# Designing a minibinder against a bacterial alpha-2-macroglobulin MG10 domain

A site made largely of β-strands poses a double chemical problem: a binder has to satisfy backbone hydrogen bonds that would otherwise go to water, while fitting its side chains against a mix of greasy and charged ones. The target here is a bacterial alpha-2-macroglobulin MG10 domain-containing protein from Prevotellaceae, possibly just one domain of it.

Target sequence: MRRVIVPAESQGRGKAQAKVGEKVKVTLIITADRDYDFVKIVDKRAACLEPVNQLSGYQWGMECYVSPKDNTTNFYFNRLSKGKHFVEMEYYVDRKGDYQSGSCTAECTYSPEFGGRTEAYKMTVNN

Starting binder, 64 residues: PPPFQALLVPHSGSLEELIAILEEMLREAEEEPEEEDEAAARRKRENRRFLRETIAILRRRLAQ

The predicted pose of the binder on its target:
């Protein structure tokens, strides 16, 4: 029987208020019930968020490879150990308006039946 | 415990704000009406547990 990653319910409550030019943080909180190999997480981030660091790289404190793309931020874990993990990215907020993220999805590269997604979050950007 | 759960939280960068956001999400989840569908009820219980455990960890980090 296949296991599906069950996303935590966001219900739009993760909305942030921000000002143009402000630096904001997006924290990805993960709980794994066991060790998983080769986990890929894709955050279809809100369009107002521009990565502070555009370069891909390994994040030592978070034990993952982070790869910012034009419209997504991708997180790669060779192993996501059992337990709770925190991964953070910083962004500049570059344009006022009301924005909604896409889904954040997760899958195991070699066991694609293990997958899931979160609900979108919203941001309001002023000034 | 539930299988793999994930949540994305935008915030200003302070641990106190992250905790406050999660605590508000938990309060709202705790106020939701009882579900008759068993799968939906389990999902809601798992979500509340995820939030409680996360808040507890972050509060310990704040106290250090």
């Amino acid at each position: 029987m296949r296991r599906v990653i069950v996303p935590a319910e966001s219900q739009g409550r993760g909305k942030a208020q921000a000002k143009v030019g402000e630096k904001v943080k997006v924290t990805l909180i993960i709980t794994a019930d066991r060790d998983y190999d080769f986990v890929k997480i894709v955050d279809k981030r809100a369009a107002c968020l521009e990565p502070v660091n555009q370069l891909s790289g390994y994040q030592w404190g978070m034990e993952c490879y982070v790869s910012p793309k034009d419209n997504t931020t991708n997180f790669y874990f060779n192993r996501l150990s059992k337990g709770k993990h925190f991964v953070e990215m910083e962004y500049y907020v570059d344009r006022k308006g009301d924005y909604q993220s896409g889904s954040c999805t997760a899958e195991c590269t070699y066991s694609p039946e293990f997958g899931g997604r979160t609900e979108a979050y919203k941001m309001t950007v002023n000034n | 415990p539930p299988p793999f759960q994930a949540l994305l939280v935008p915030h200003s960068g302070s641990l106190e704000e992250l905790i406050a956001i999660l605590e508000e999400m938990l309060r709202e989840a705790e106020e939701e009406p009882e579900e008759e569908d068993e799968a939906a009820a389990r999902r809601k219980r798992e979500n509340r547990r995820f939030l409680r455990e996360t808040i507890a960890i972050l509060r310990r980090r704040l106290a250090q």

The binder pairs one strand with the target's strand from Lys25 to Thr31 and lays two helices alongside. All structures and binding changes here are computed, with none measured. Every edit is to the binder, and each variant is built on and compared with the reference, the best design so far.

## The strand and its flanking helices

The first variant combines Phe4→Val in the strand with Phe50→Val in the second helix. Phe4 packs against target Tyr36, Val39, Leu80 and Ala106, while Phe50 covers target Ile29 and Thr31. The pair is predicted to impair binding severely. Val4 contacts target Ala32, Tyr36 and Phe114 and makes a backbone hydrogen bond to target Ile5, but Val50 only grazes the surface. Lost aromatic bulk is a likely cause, though the two effects cannot be separated here.

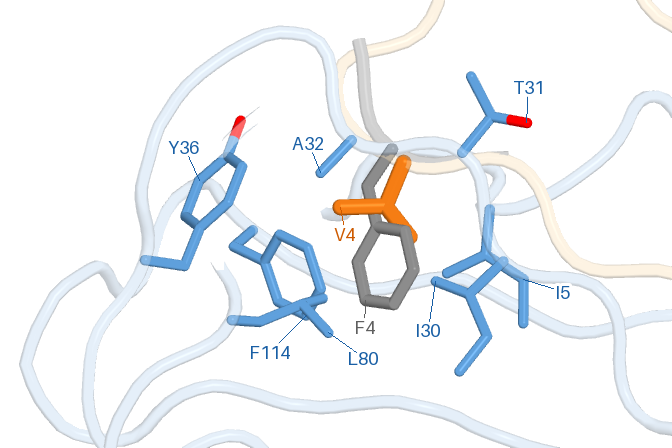
Phe4→Val near target Ala32, Tyr36 and Phe114, with the old side chain gray, the new one orange and target residues blue. The close-ups each come from a single predicted structure, whose polar contacts are dashed; the discussion ignores those that don't recur across predictions.

Ser12→Trp changes a loop residue just past the strand that brushes target Lys23. It comes out far behind in the prediction. The indole rests on target Lys15, and binder Leu7 gains contact with target Ile29, so the contacts do not explain the drop. Perhaps the loop needs a small residue.

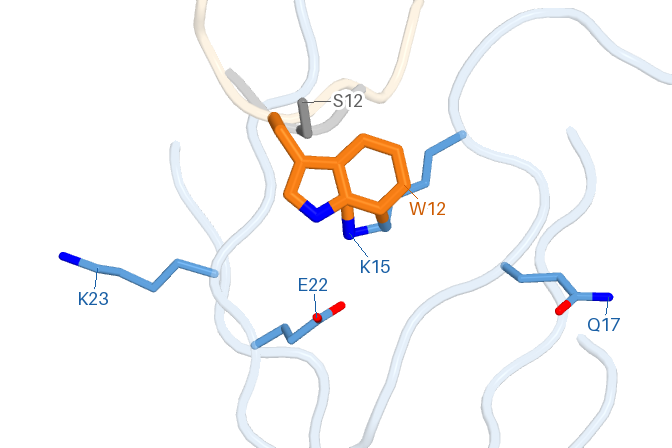
Ser12→Trp beside target Lys15 and Lys23.

Glu28→Gln, in the first helix, comes with Arg43→Asn, in the second. Glu28 forms a salt bridge with target Arg13, and Arg43 lightly touches target Val6. Predicted binding is essentially unchanged, and the reference stays. Gln28 still lies against Arg13 without the charge pairing, while Asn43 has no lasting contact. The salt bridge seems dispensable, perhaps because water competes for it.

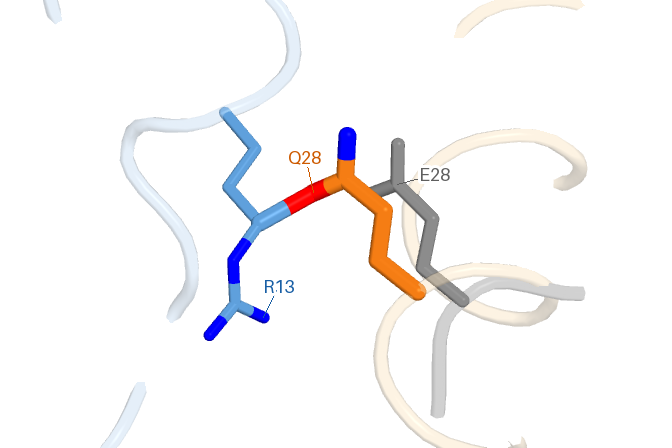
Glu28→Gln next to target Arg13.

Phe50→Leu, on its own, replaces the ring over target Ile29 and Thr31. This variant is expected to be a much weaker binder. Like valine earlier, leucine only skims target Thr31 and Lys84. Hydrophobicity alone appears insufficient, and the position probably needs the ring's reach and flat face.

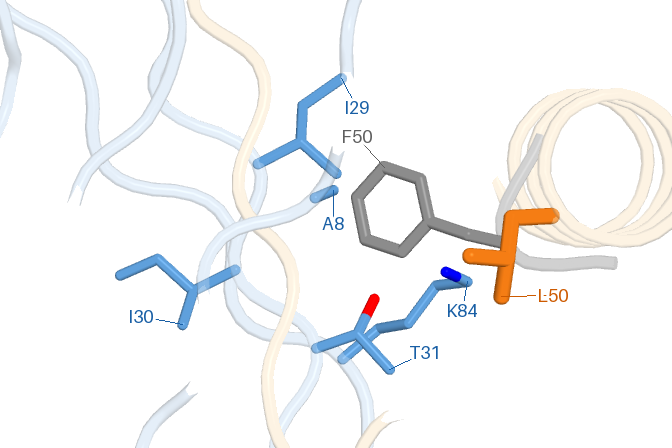
Phe50→Leu near target Ile29, Thr31 and Lys84.

Next, Leu8→Ala is paired with Thr54→Ser. Leu8 points from the strand toward target Val26, Leu28, Asp43, Cys104 and Tyr121. Thr54, in the second helix, contacts target Ile29, Lys84 and Phe86 and hydrogen-bonds to Lys84. The combination is predicted to improve binding and becomes the reference. Ala8 touches only Tyr121, while Ser54 loses Phe86 but keeps Ile29 and the Lys84 bond. Reduced contact does not readily explain a gain. Trimming may relieve an awkward fit, but neither edit can take the credit alone.

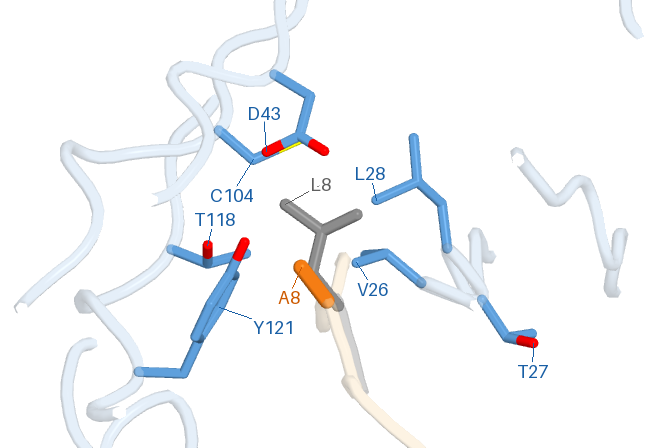
Leu8→Ala among target Val26, Leu28, Asp43, Cys104 and Tyr121.

## Backbone pairing and the periphery

Val9→Ile adds a carbon to a strand residue whose backbone hydrogen-bonds to target Thr27. The edit is predicted to be tolerated, without gain, and is not kept. The bond survives a shift in pose, presumably because both β-branched residues suit a strand.

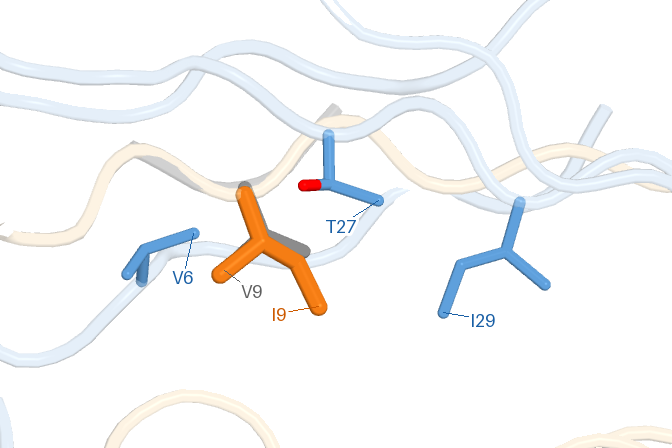
Val9→Ile beside target Thr27 and Ile29.

Leu51→Ile alters a second-helix residue with no persistent target contact. It comes out level in the prediction, leaving the reference in place. The pose shifts, but isoleucine also stays clear of the target, which probably explains the indifference.

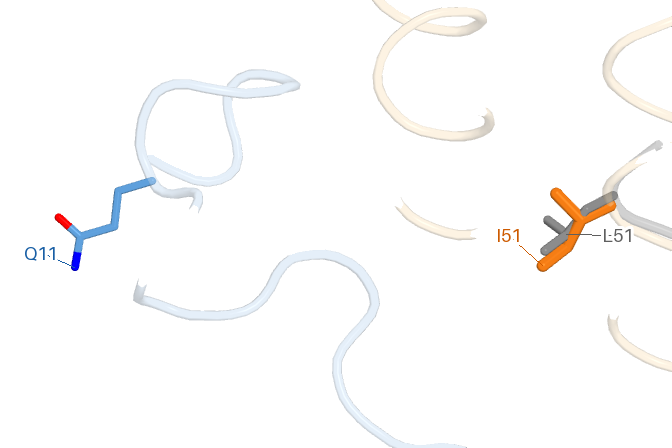
Leu51→Ile, shown with target Gln11.

Glu32→Val removes a charge from a binder loop that makes no regular contact with the target. Predicted binding hardly moves, so glutamate stays. Valine makes no steady contact either. Elsewhere, binder Pro10 trades target Ala16 for Gly14 and a backbone bond to Lys15, with no apparent net benefit.

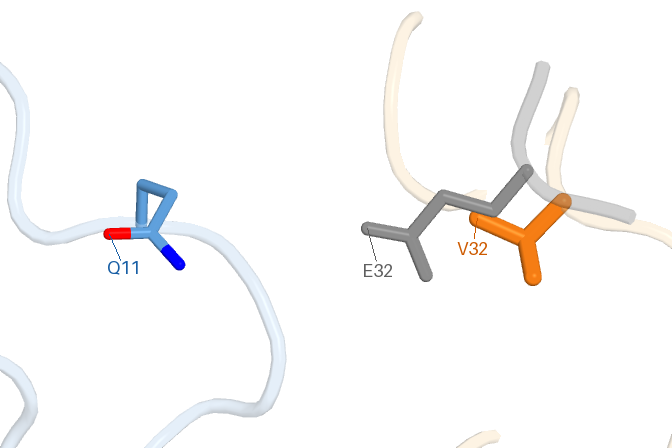
Glu32→Val, shown with target Gln11.

## Where the binder meets the target's edge strand

Gln5→Asn and Leu18→Val shorten two side chains together. Gln5 pairs through its backbone with target Thr31, and Leu18, in the first helix, sits on target Thr27. The result is predicted to be highly damaging. Asn5 keeps the backbone bond, but Val18 scarcely reaches Thr27. That lost packing could be responsible, as could asparagine's poor fit to strands or valine's to helices.

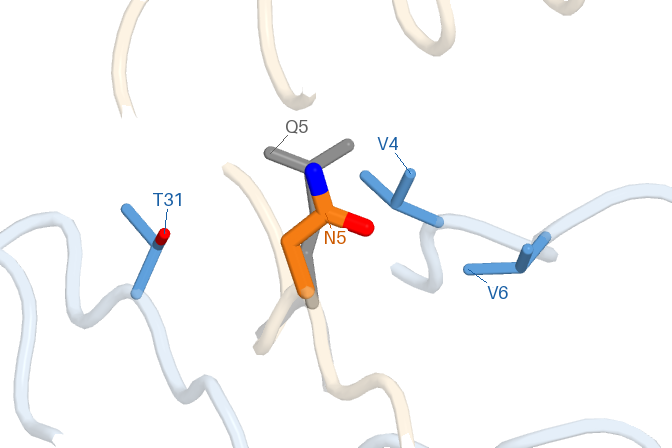
Gln5→Asn near target Val4, Val6 and Thr31.

Another variant joins Phe4→Arg to Asn47→His. In the current reference, Phe4 nestles among target Ile30, Ile41, Ala106, Phe114, Gly115 and Gly116, while Asn47, in the second helix, has no stable contact. A much weaker binder is expected. Arg4 retains only Gly115, His47 finds no partner, and the shifted pose loses binder Pro3's backbone bond to target Asp33. A charge seems ill suited to this largely nonpolar pocket, although the arginine is not tested alone.

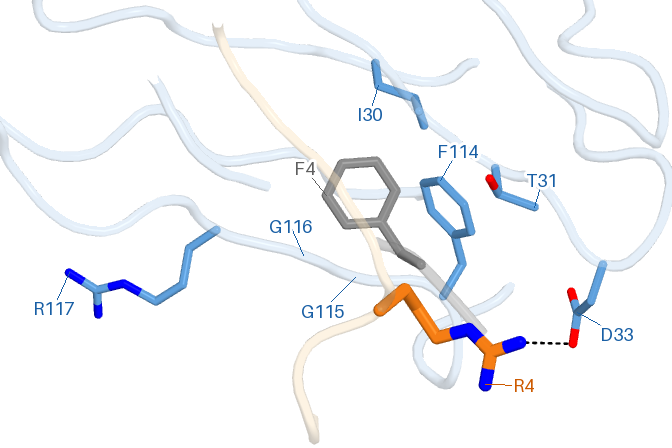
Phe4→Arg near target Ile30, Phe114, Gly115 and Gly116.

Leu7→Pro falls mid-strand, where the leucine's backbone hydrogen-bonds to target Ile29. The prediction puts it far behind. The binder adopts a different pose, with Pro7 making no steady contact. Proline lacks an amide hydrogen and restricts the backbone, so it likely breaks the strand pairing.

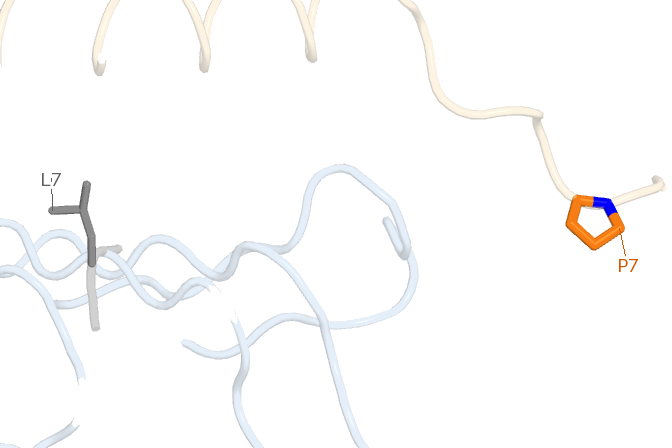
Leu7→Pro, with the old binder laid onto the new pose and no target residue close enough to draw.

Ala29→Leu enlarges a first-helix residue that sits clear of the target. It is predicted to be neutral and is not carried forward. Leucine just brushes target Arg13, apparently too lightly to matter.

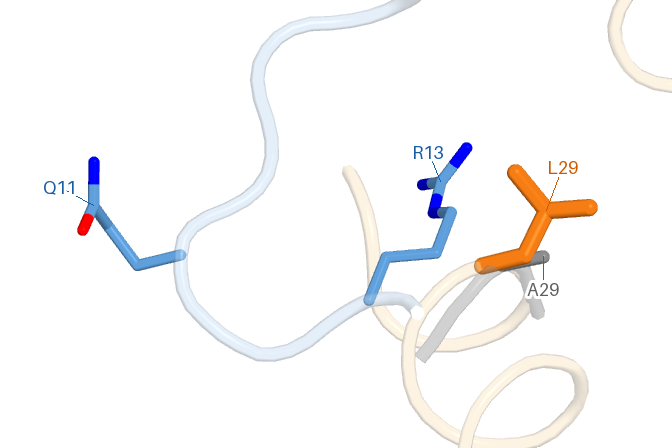
Ala29→Leu near target Gln11 and Arg13.

Gln5→Met and Pro10→Asp change both ends of the strand. Gln5 has its backbone bond to target Thr31, and Pro10 leans on target Ala16 and Tyr121. Together they are predicted to impair binding greatly. Met5 preserves the bond, but Asp10 only grazes target Arg13, Lys25, Val26 and Met123. The pose shifts, and binder Ala8 also loses Tyr121. Swapping a rigid nonpolar ring for a carboxylate is a plausible cause, though methionine may contribute.

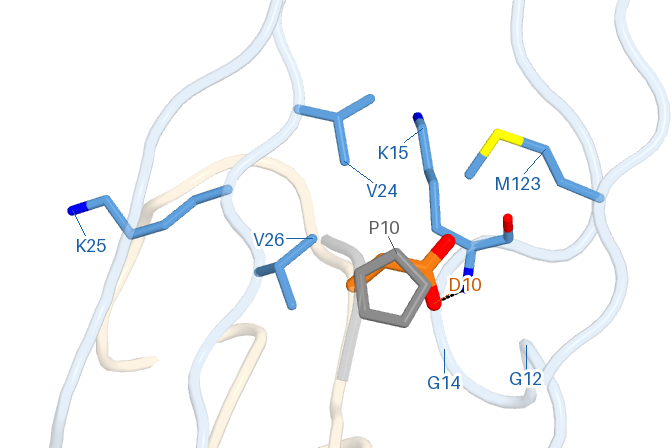
Pro10→Asp near target Lys25, Val26 and Met123.

Leu7→Ile revisits the residue whose backbone pairs with target Ile29. Binding is expected to stay about the same, and the reference is retained. Isoleucine keeps the bond in a shifted pose and adds side-chain contact with Ile29. Taken with the proline result, this suggests that the backbone matters more here than the exact aliphatic shape.

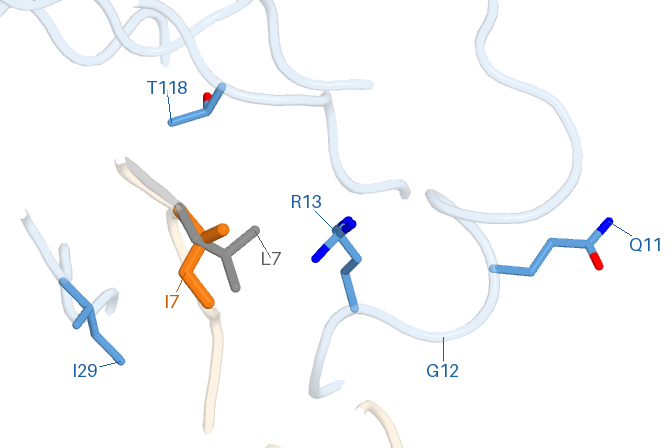
Leu7→Ile near target Arg13 and Ile29.

## The two faces of the paired strands

Leu22→Tyr changes a first-helix residue resting on target Ile29. It is predicted to be severely damaging. No reliable pose emerges, so the new contacts are unknown. The larger, more polar ring may not fit between the helix and the paired strands.

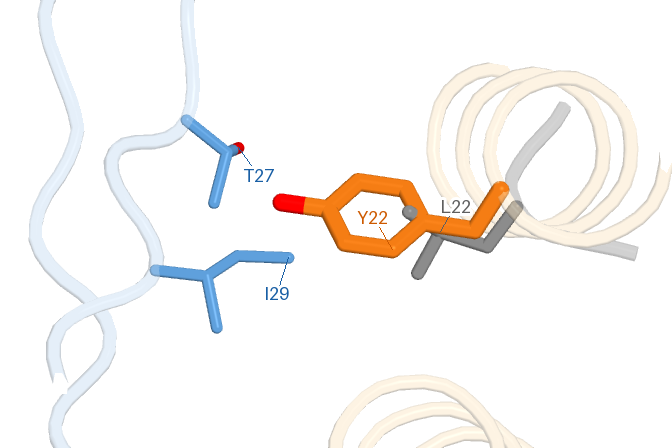
Leu22→Tyr near target Thr27 and Ile29, with the variant laid onto the earlier design's pose.

Ala8→Ile enlarges the strand residue that now touches only target Tyr121. It comes out ahead in the prediction and becomes the reference. Ile8 packs against target Val26, Leu28, Cys104, Thr118 and Tyr121, and elsewhere binder Ala6 gains contact with target Ile30. Isoleucine probably fills the space alanine leaves. It also favors strands more than the original leucine and lacks its contact with charged target Asp43, though the two are never compared directly.

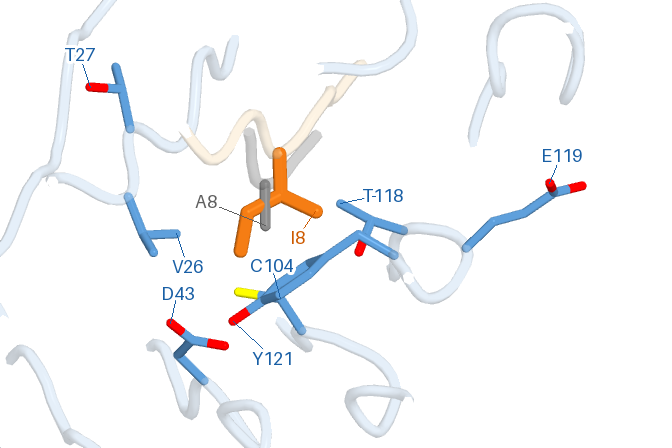
Ala8→Ile among target Val26, Cys104, Thr118 and Tyr121.

## The complete interface

The best design overall carries Leu8→Ile and Thr54→Ser. Its interface is confidently modelled, and it is expected to be a much stronger binder than the starting design.

Final binder: PPPFQALIVPHSGSLEELIAILEEMLREAEEEPEEEDEAAARRKRENRRFLRESIAILRRRLAQ

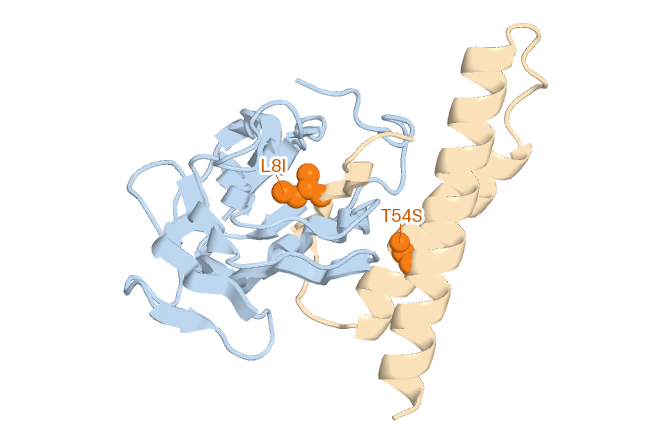
The whole final complex, with the target pale blue, the binder pale orange and side chains that differ from the start as orange spheres.

The predictions favor an unbroken binder strand whose positions 5, 7, 9 and 11 pair through the backbone with target Thr31, Ile29, Thr27 and Lys25. On one face, they favor a β-branched hydrophobe at binder position 8, against target Val26, Leu28 and Tyr121. Keeping the aromatic Phe4 and the compact Pro10 also looks prudent, although that evidence comes from paired edits.

On the other face, they favor binder Phe50 and Leu22 over target Ile29, probably with Leu18 on target Thr27 and a small hydroxyl side chain at binder position 54 to bond with target Lys84. The modelled changes to avoid are proline at binder position 7, a bulky ring at 12 or 22, a smaller aliphatic at 50 and, less certainly, charge at 4 or 10. The peripheral edits at binder positions 28, 29, 32, 43 and 51 make little predicted difference.